Nanobody variants against ribose 5-phosphate isomerase B

The nanobody covered a mostly helical patch of ribose 5-phosphate isomerase B and the loops beside it, a surface where leucines and tyrosines lie among charged side chains. All structures and binding effects described here were computed, and none was measured.

Target sequence: MKIFIGSDHAGFGVKGELIEYLKSLPYEAFDCGPYEYNHEDDYPDFISQVAREVSNDPLNSRGIILGFSGQGEAMVANRFPNVRCAVFYGGTKHILTLSREHNDANMLSIGAHFVTTQEAKQAVELWLHTDFTNEERHIRRIKKIEQYD

Starting nanobody: EVQLVESGGGLVQPGGSLRLSCAASGFTVSKAYISWVRQAPGKGLEWIGKILSLGSEVYNPSLKSLVTISRDNSKNTLYLQMNSLRAEDTATYYCAKSKKKVGPEPDGLSGLDYWGQGTTVTVSS

In silico complex, binder last:
Amino acid sequence: MKIFIGSDHAGFGVKGELIEYLKSLPYEAFDCGPYEYNHEDDYPDFISQVAREVSNDPLNSRGIILGFSGQGEAMVANRFPNVRCAVFYGGTKHILTLSREHNDANMLSIGAHFVTTQEAKQAVELWLHTDFTNEERHIRRIKKIEQYD
Amino acid sequence: EVQLVESGGGLVQPGGSLRLSCAASGFTVSKAYISWVRQAPGKGLEWIGKILSLGSEVYNPSLKSLVTISRDNSKNTLYLQMNSLRAEDTATYYCAKSKKKVGPEPDGLSGLDYWGQGTTVTVSS
Repeated sequence: MKIFIGSDHAGFGVKGELIEYLKSLPYEAFDCGPYEYNHEDDYPDFISQVAREVSNDPLNSRGIILGFSGQGEAMVANRFPNVRCAVFYGGTKHILTLSREHNDANMLSIGAHFVTTQEAKQAVELWLHTDFTNEERHIRRIKKIEQYD
Repeated sequence: EVQLVESGGGLVQPGGSLRLSCAASGFTVSKAYISWVRQAPGKGLEWIGKILSLGSEVYNPSLKSLVTISRDNSKNTLYLQMNSLRAEDTATYYCAKSKKKVGPEPDGLSGLDYWGQGTTVTVSS
């Protein structure tokens, strides 16, 4: 499983901590940028790189994207075919579980302003280790989403 | 030596609650993924859930309303809290872990290498 990670300036610090965390474990993690802090950067420039990788290999890759609230990042990601991006900005972790079990989400957008670094690591660990249930009703609904690609 | 010892099983009435323990030795519970598994008499193994290194829990979706997994790192021990127990919850309950480091691994029974001896729960009137 390849894990692609990207952010804008608002997610830059948490992205760095997540990359260190994932690389300390047997994850295959790839940083899609930015590689230096720039408070003037635009999130689509980096998020599109993550979304493209996941779009091209949705079964064998996952994407993690970080911004201020995570909302705009998810909007970019969800413009890509085969991408199903969920958003987490704190609150109940049950939404992370549901995004995997019901929606087969292959990208996770994190609102870095609304979580601690530790919360982001916990969210990613939970999300990466939660399986899709493969129930017929979920598969049918996902196929209907794909009709709009 | 990696060891897992379950305890806390016994007889409980329908609707009752029970907390099982899994005492670990030979490794640190917060650096491993550890599963709870059960086996009803004459049935196959059923994966209940696991607790992740950073403390989040992953559950078998069919069981998650019935159980809660937790961990006490100071005692190197895991717990399985079971509520609203029914006769079909009668089983031997195990904790188990993989030899592999934490990281990408599937949910369920695959790759579980170290098992406890189990603790038996009987739900009966």

Numbering runs sequentially along each chain, without an antibody scheme. At the start, the binder's CDR1 and CDR2 met the helix bearing target E125 and H129, while CDR3 reached the loop at target L25 to Y27. Each mutant was compared with the baseline, the best design up to that point.

1. The Y33T, L54W mutant was dropped, with far worse predicted binding. Binder Y33 had hydrogen-bonded to target E125 and H129, and binder L54 had nestled against target Y21, K121, Q122 and E125. The mutant could not be placed reliably, and either edit might have been responsible.

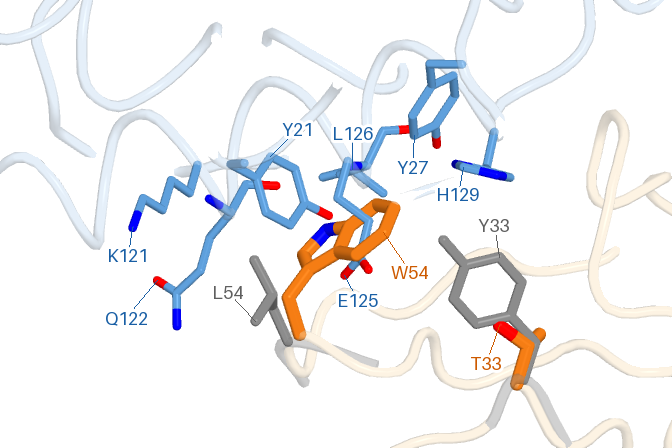
Y33T and L54W overlaid on the baseline pose near target Y21, E125 and H129, with old side chains gray, new ones orange and target residues blue. Here and below, any dashes link polar atoms that lie close in one sampled model; the discussion ignores those that don't recur across predictions.

2. The binder with G55Y and D107H was expected to bind far less avidly than the baseline. Binder G55 had grazed target E125, and binder D107 had rested against the like-charged target D131. No dependable pose emerged. Tyrosine may have crowded CDR2, but the two effects were inseparable.

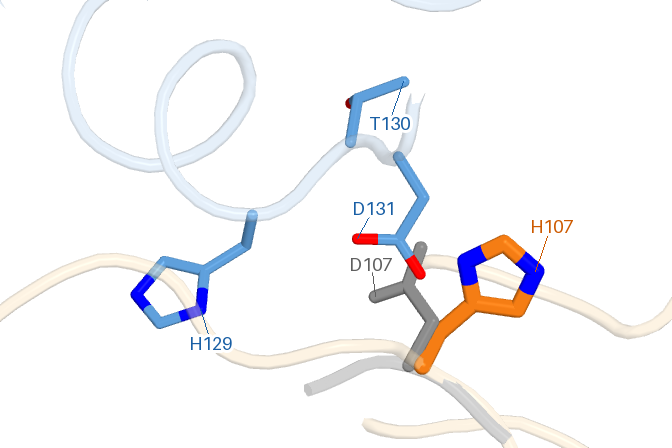
D107H beside target H129, T130 and D131.

3. In the S56D mutant, predicted recognition was about unchanged, and the baseline stood. Aspartate kept serine's contact with target L126 and added a salt bridge to target K93. The cost of desolvating the charges may have offset their attraction.

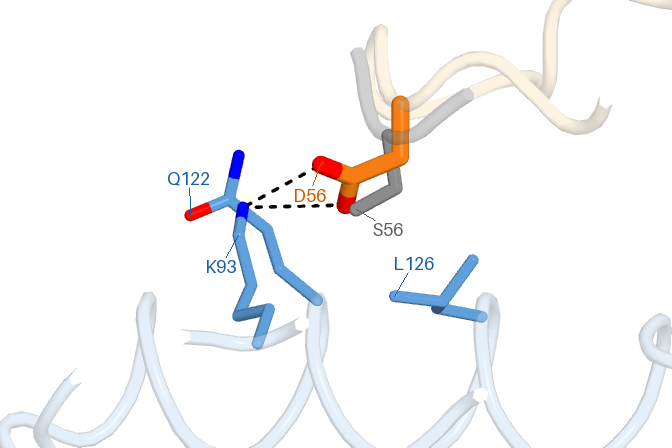
S56D with target K93, Q122 and L126.

4. Grafting G103A onto the baseline left its modelled grip about the same, and the edit was not kept. The glycine backbone had hydrogen-bonded to target H129, which alanine only brushed, so that bond seemed dispensable.

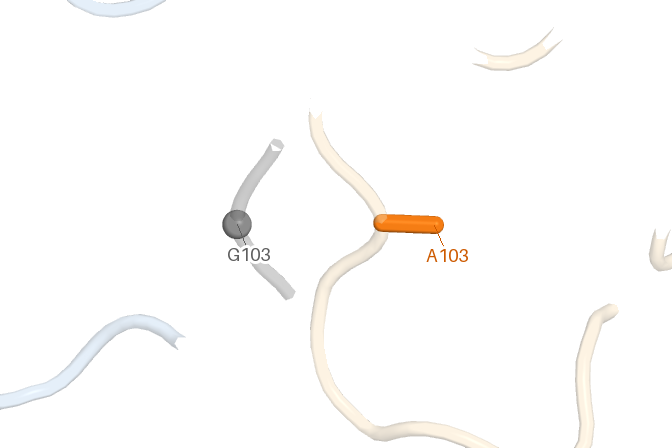
G103A, with the old binder superposed on the new pose.

5. The Y33S mutant was discarded, its computed binding far worse and its placement uncertain. Serine retained a hydroxyl but presumably lacked the reach to bond with target E125 and H129, and it had no ring to lay against them.

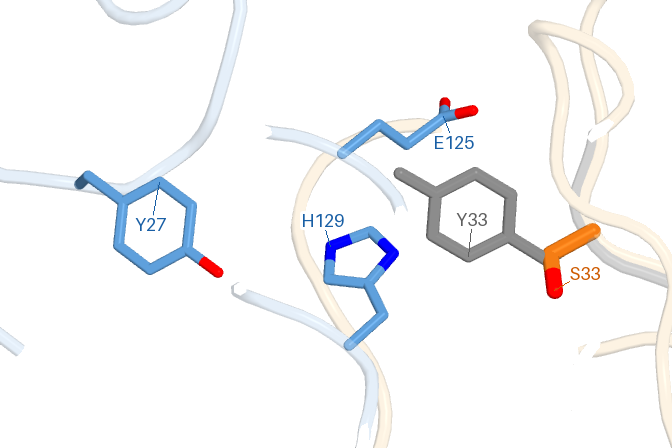
Y33S near target Y27, E125 and H129.

6. With L54H, the binder was predicted to bind far less avidly, and no convincing complex formed. Leucine had lain against target Y21 and the side chains of K121, Q122 and E125. Their ring and aliphatic stems probably suited a hydrophobic partner better than a polar imidazole.

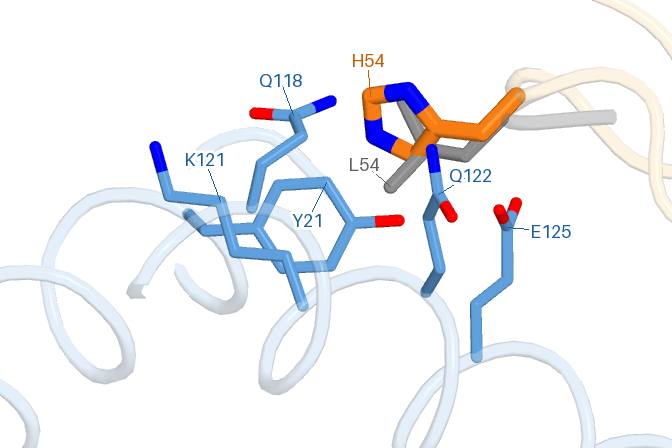
L54H among target Y21, K121, Q122 and E125.

7. In the S53L mutant, predicted recognition was better, and it became the baseline. Leucine preserved the backbone hydrogen bond to target E125 and also reached target L25. That hydrophobic contact apparently outweighed binder Y33 losing its hydrogen bond and packing with target E125.

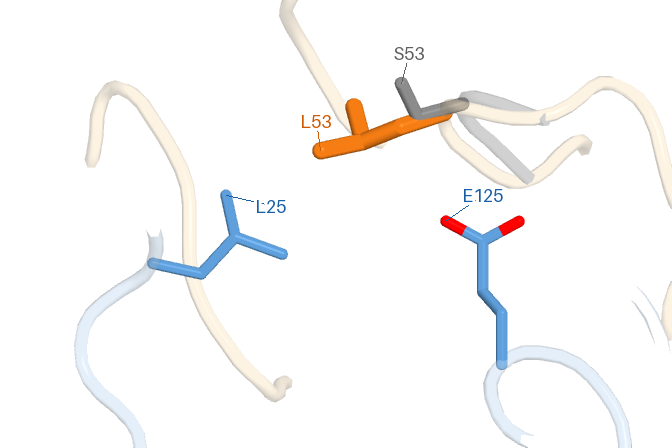
S53L with target L25 and E125.

8. Adding L54S and P104I to the new baseline greatly loosened its modelled grip. The edits replaced both the leucine lying against target Y21 and its neighbours and the proline resting on target Y27. The resulting pose was unreliable, and neither edit could be singled out.

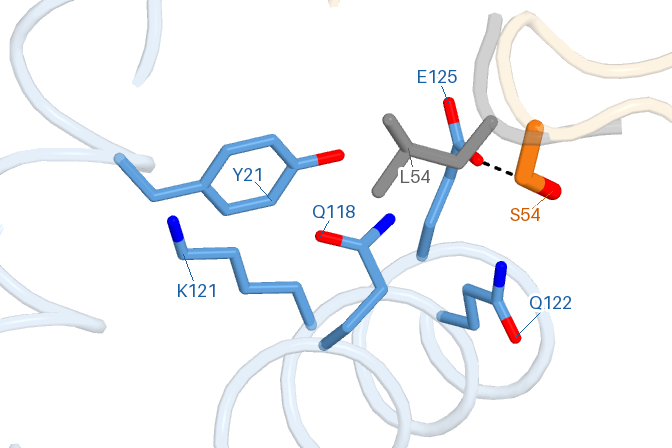
L54S near target Y21, K121, Q122 and E125.

9. The S56A mutant was rejected, with far worse predicted binding and no trustworthy pose. Serine's contact with target L126 did not explain so large a loss. Since aspartate had been tolerated, the position may need a polar side chain.

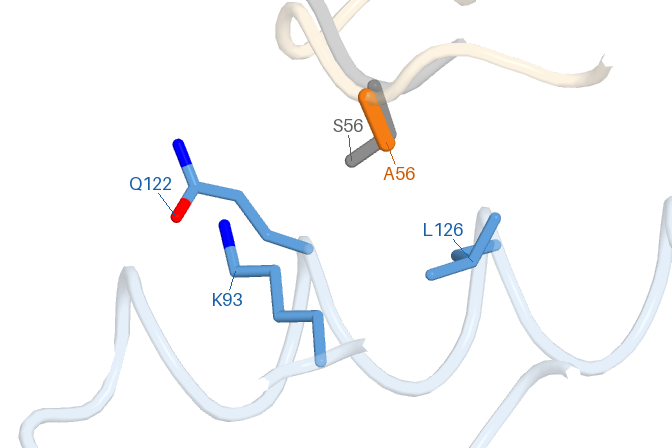
S56A beside target K93, Q122 and L126.

10. The binder with S56D and D107S was expected to bind more avidly, and both edits were carried forward. Binder D56 again paired with target K93 while touching L126. Binder S107 removed a negative charge beside target D131, hydrogen-bonded to that residue through its own backbone, and bonded to the backbone of target H129. Binder K50 also engaged target H129. Because S56D alone had been neutral, relief of repulsion was a plausible cause, though D107S was never tested alone.

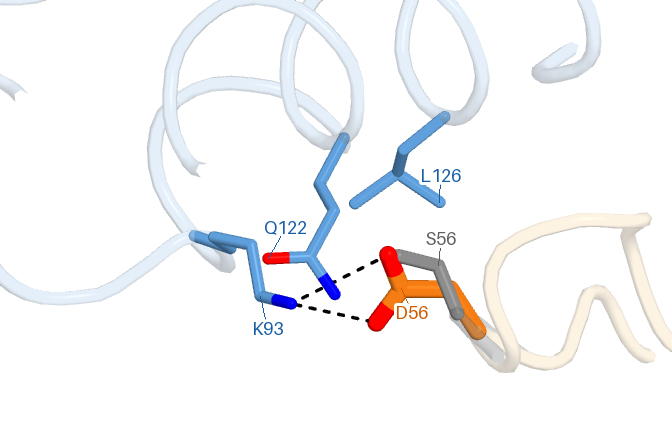
S56D alongside target K93, Q122 and L126.

11. In the L54D, P104A mutant, computed recognition was far poorer, with no credible placement. Aspartate brought a charge to leucine's seat beside target E125, and alanine replaced a proline that now touched target M1, Y27 and L128. Repulsion, lost packing or both could have been at work.

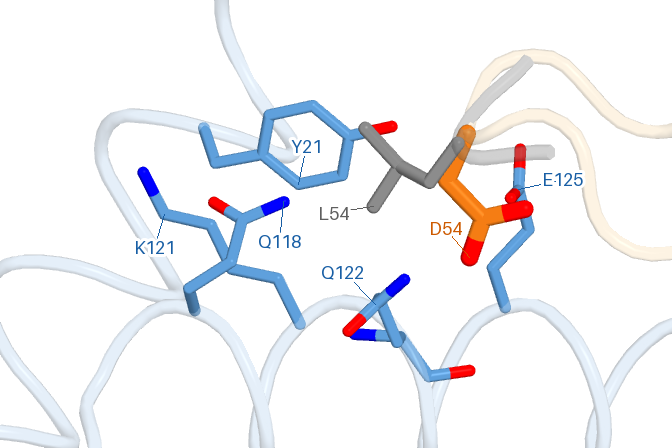
L54D overlaid on the baseline pose near target Y21, K121, Q122 and E125.

12. Grafting G103L onto the baseline greatly improved its predicted grip, and the edit was kept. By now the glycine made a backbone-to-backbone hydrogen bond with target P26. Leucine retained it and laid its side chain over target P26 and Y27. Covering those rings probably more than repaid the contacts that binder K50 and V58 lost with target H129.

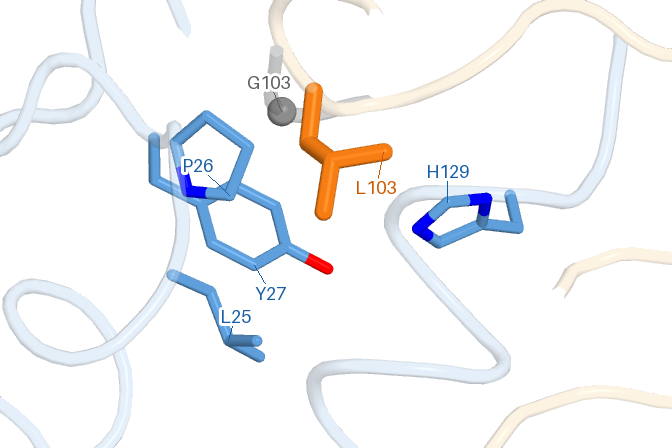
G103L with target L25, P26, Y27 and H129.

13. The K50S mutant was dropped, its modelled binding far worse. Lysine had only skimmed target H129, and serine made no lasting contact, so the effect looked indirect. Binder Y33 lost target H129 and binder L53 lost target L25, although binder L103 and P106 gained contacts around target H129. The lysine may have helped position its neighbours.

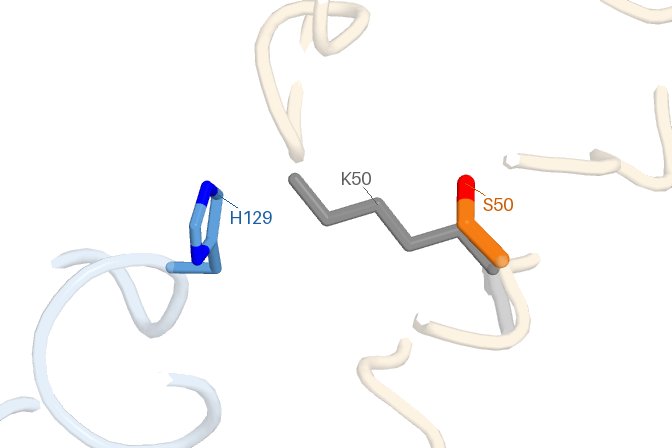
K50S near target H129.

14. With L54S alone, the binder was predicted to bind far less avidly than the baseline. Serine kept the backbone bond to target E125 and added a side-chain bond, but of leucine's packing partners only target Q122 remained. Binder L53, D56 and L103 also lost contacts, while K50 regained target H129. New hydrogen bonds seemed a poor substitute for hydrophobic burial here.

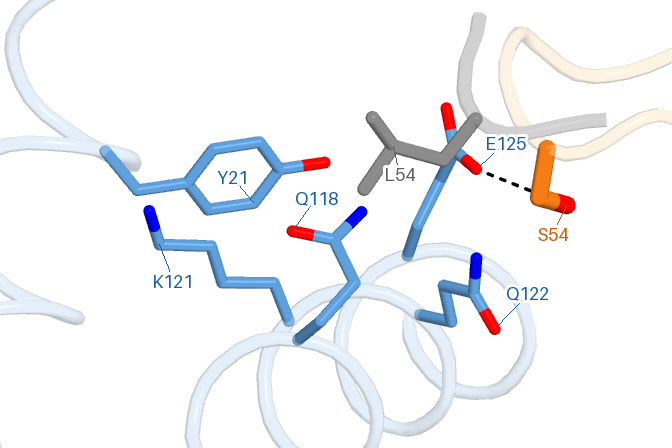
L54S among target Y21, K121, Q122 and E125.

15. In the P104T mutant, predicted recognition was far poorer. Proline had fitted against target M1, Y27, L128 and H129, whereas threonine scarcely reached target P26. Binder L103 lost its bond to target P26 and its contact with Y27, and binder L53 left target L25, although binder K50 and V58 returned to target H129. Proline probably both filled the site and shaped CDR3.

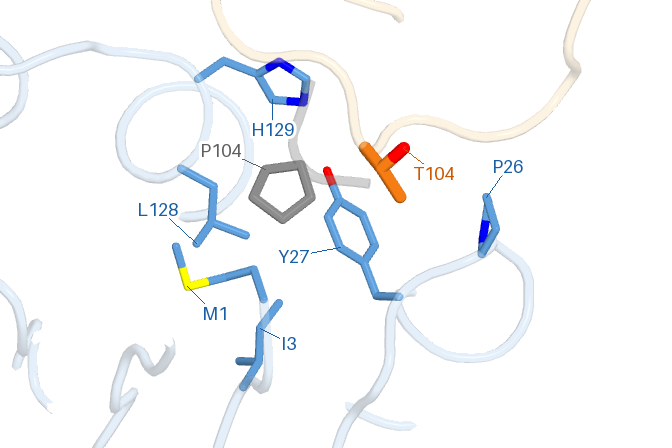
P104T with target M1, P26, Y27, L128 and H129.

The best design was mutant 12, carrying S53L, S56D, G103L and D107S. It was predicted to bind far better than the start, with a confidently modelled interface.

Final nanobody: EVQLVESGGGLVQPGGSLRLSCAASGFTVSKAYISWVRQAPGKGLEWIGKILLLGDEVYNPSLKSLVTISRDNSKNTLYLQMNSLRAEDTATYYCAKSKKKVLPEPSGLSGLDYWGQGTTVTVSS

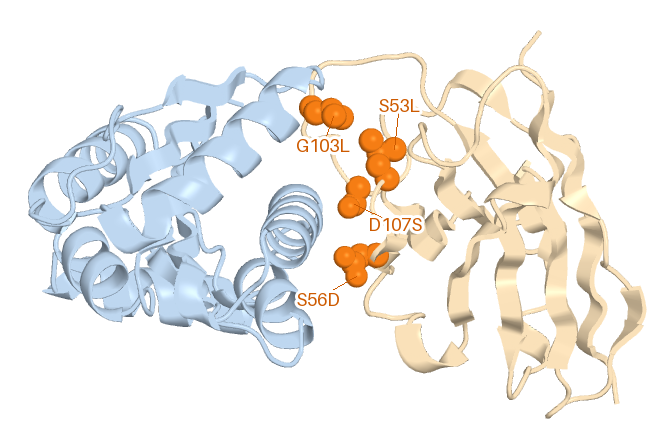
The final complex, with the target pale blue, the binder pale orange and side chains that differ from the start as orange spheres.

Overall, the predictions favored hydrophobic side chains on two neighbouring parts of the target. On the helices, binder L54 lay against target Y21, K121, Q122 and E125, with binder Y33 supplying a ring and hydrogen bond at target H129. Along the loop from target L25 to Y27, they favored leucines at binder positions 53 and 103 and proline at 104. Around these, they preferred a polar residue at binder position 56, lysine at 50 and, less certainly, a small neutral residue at 107 facing target D131. The edits to avoid, by these predictions, were shrinking binder Y33, making L54 polar, putting alanine at 56, and trading K50 or P104 for a small polar residue.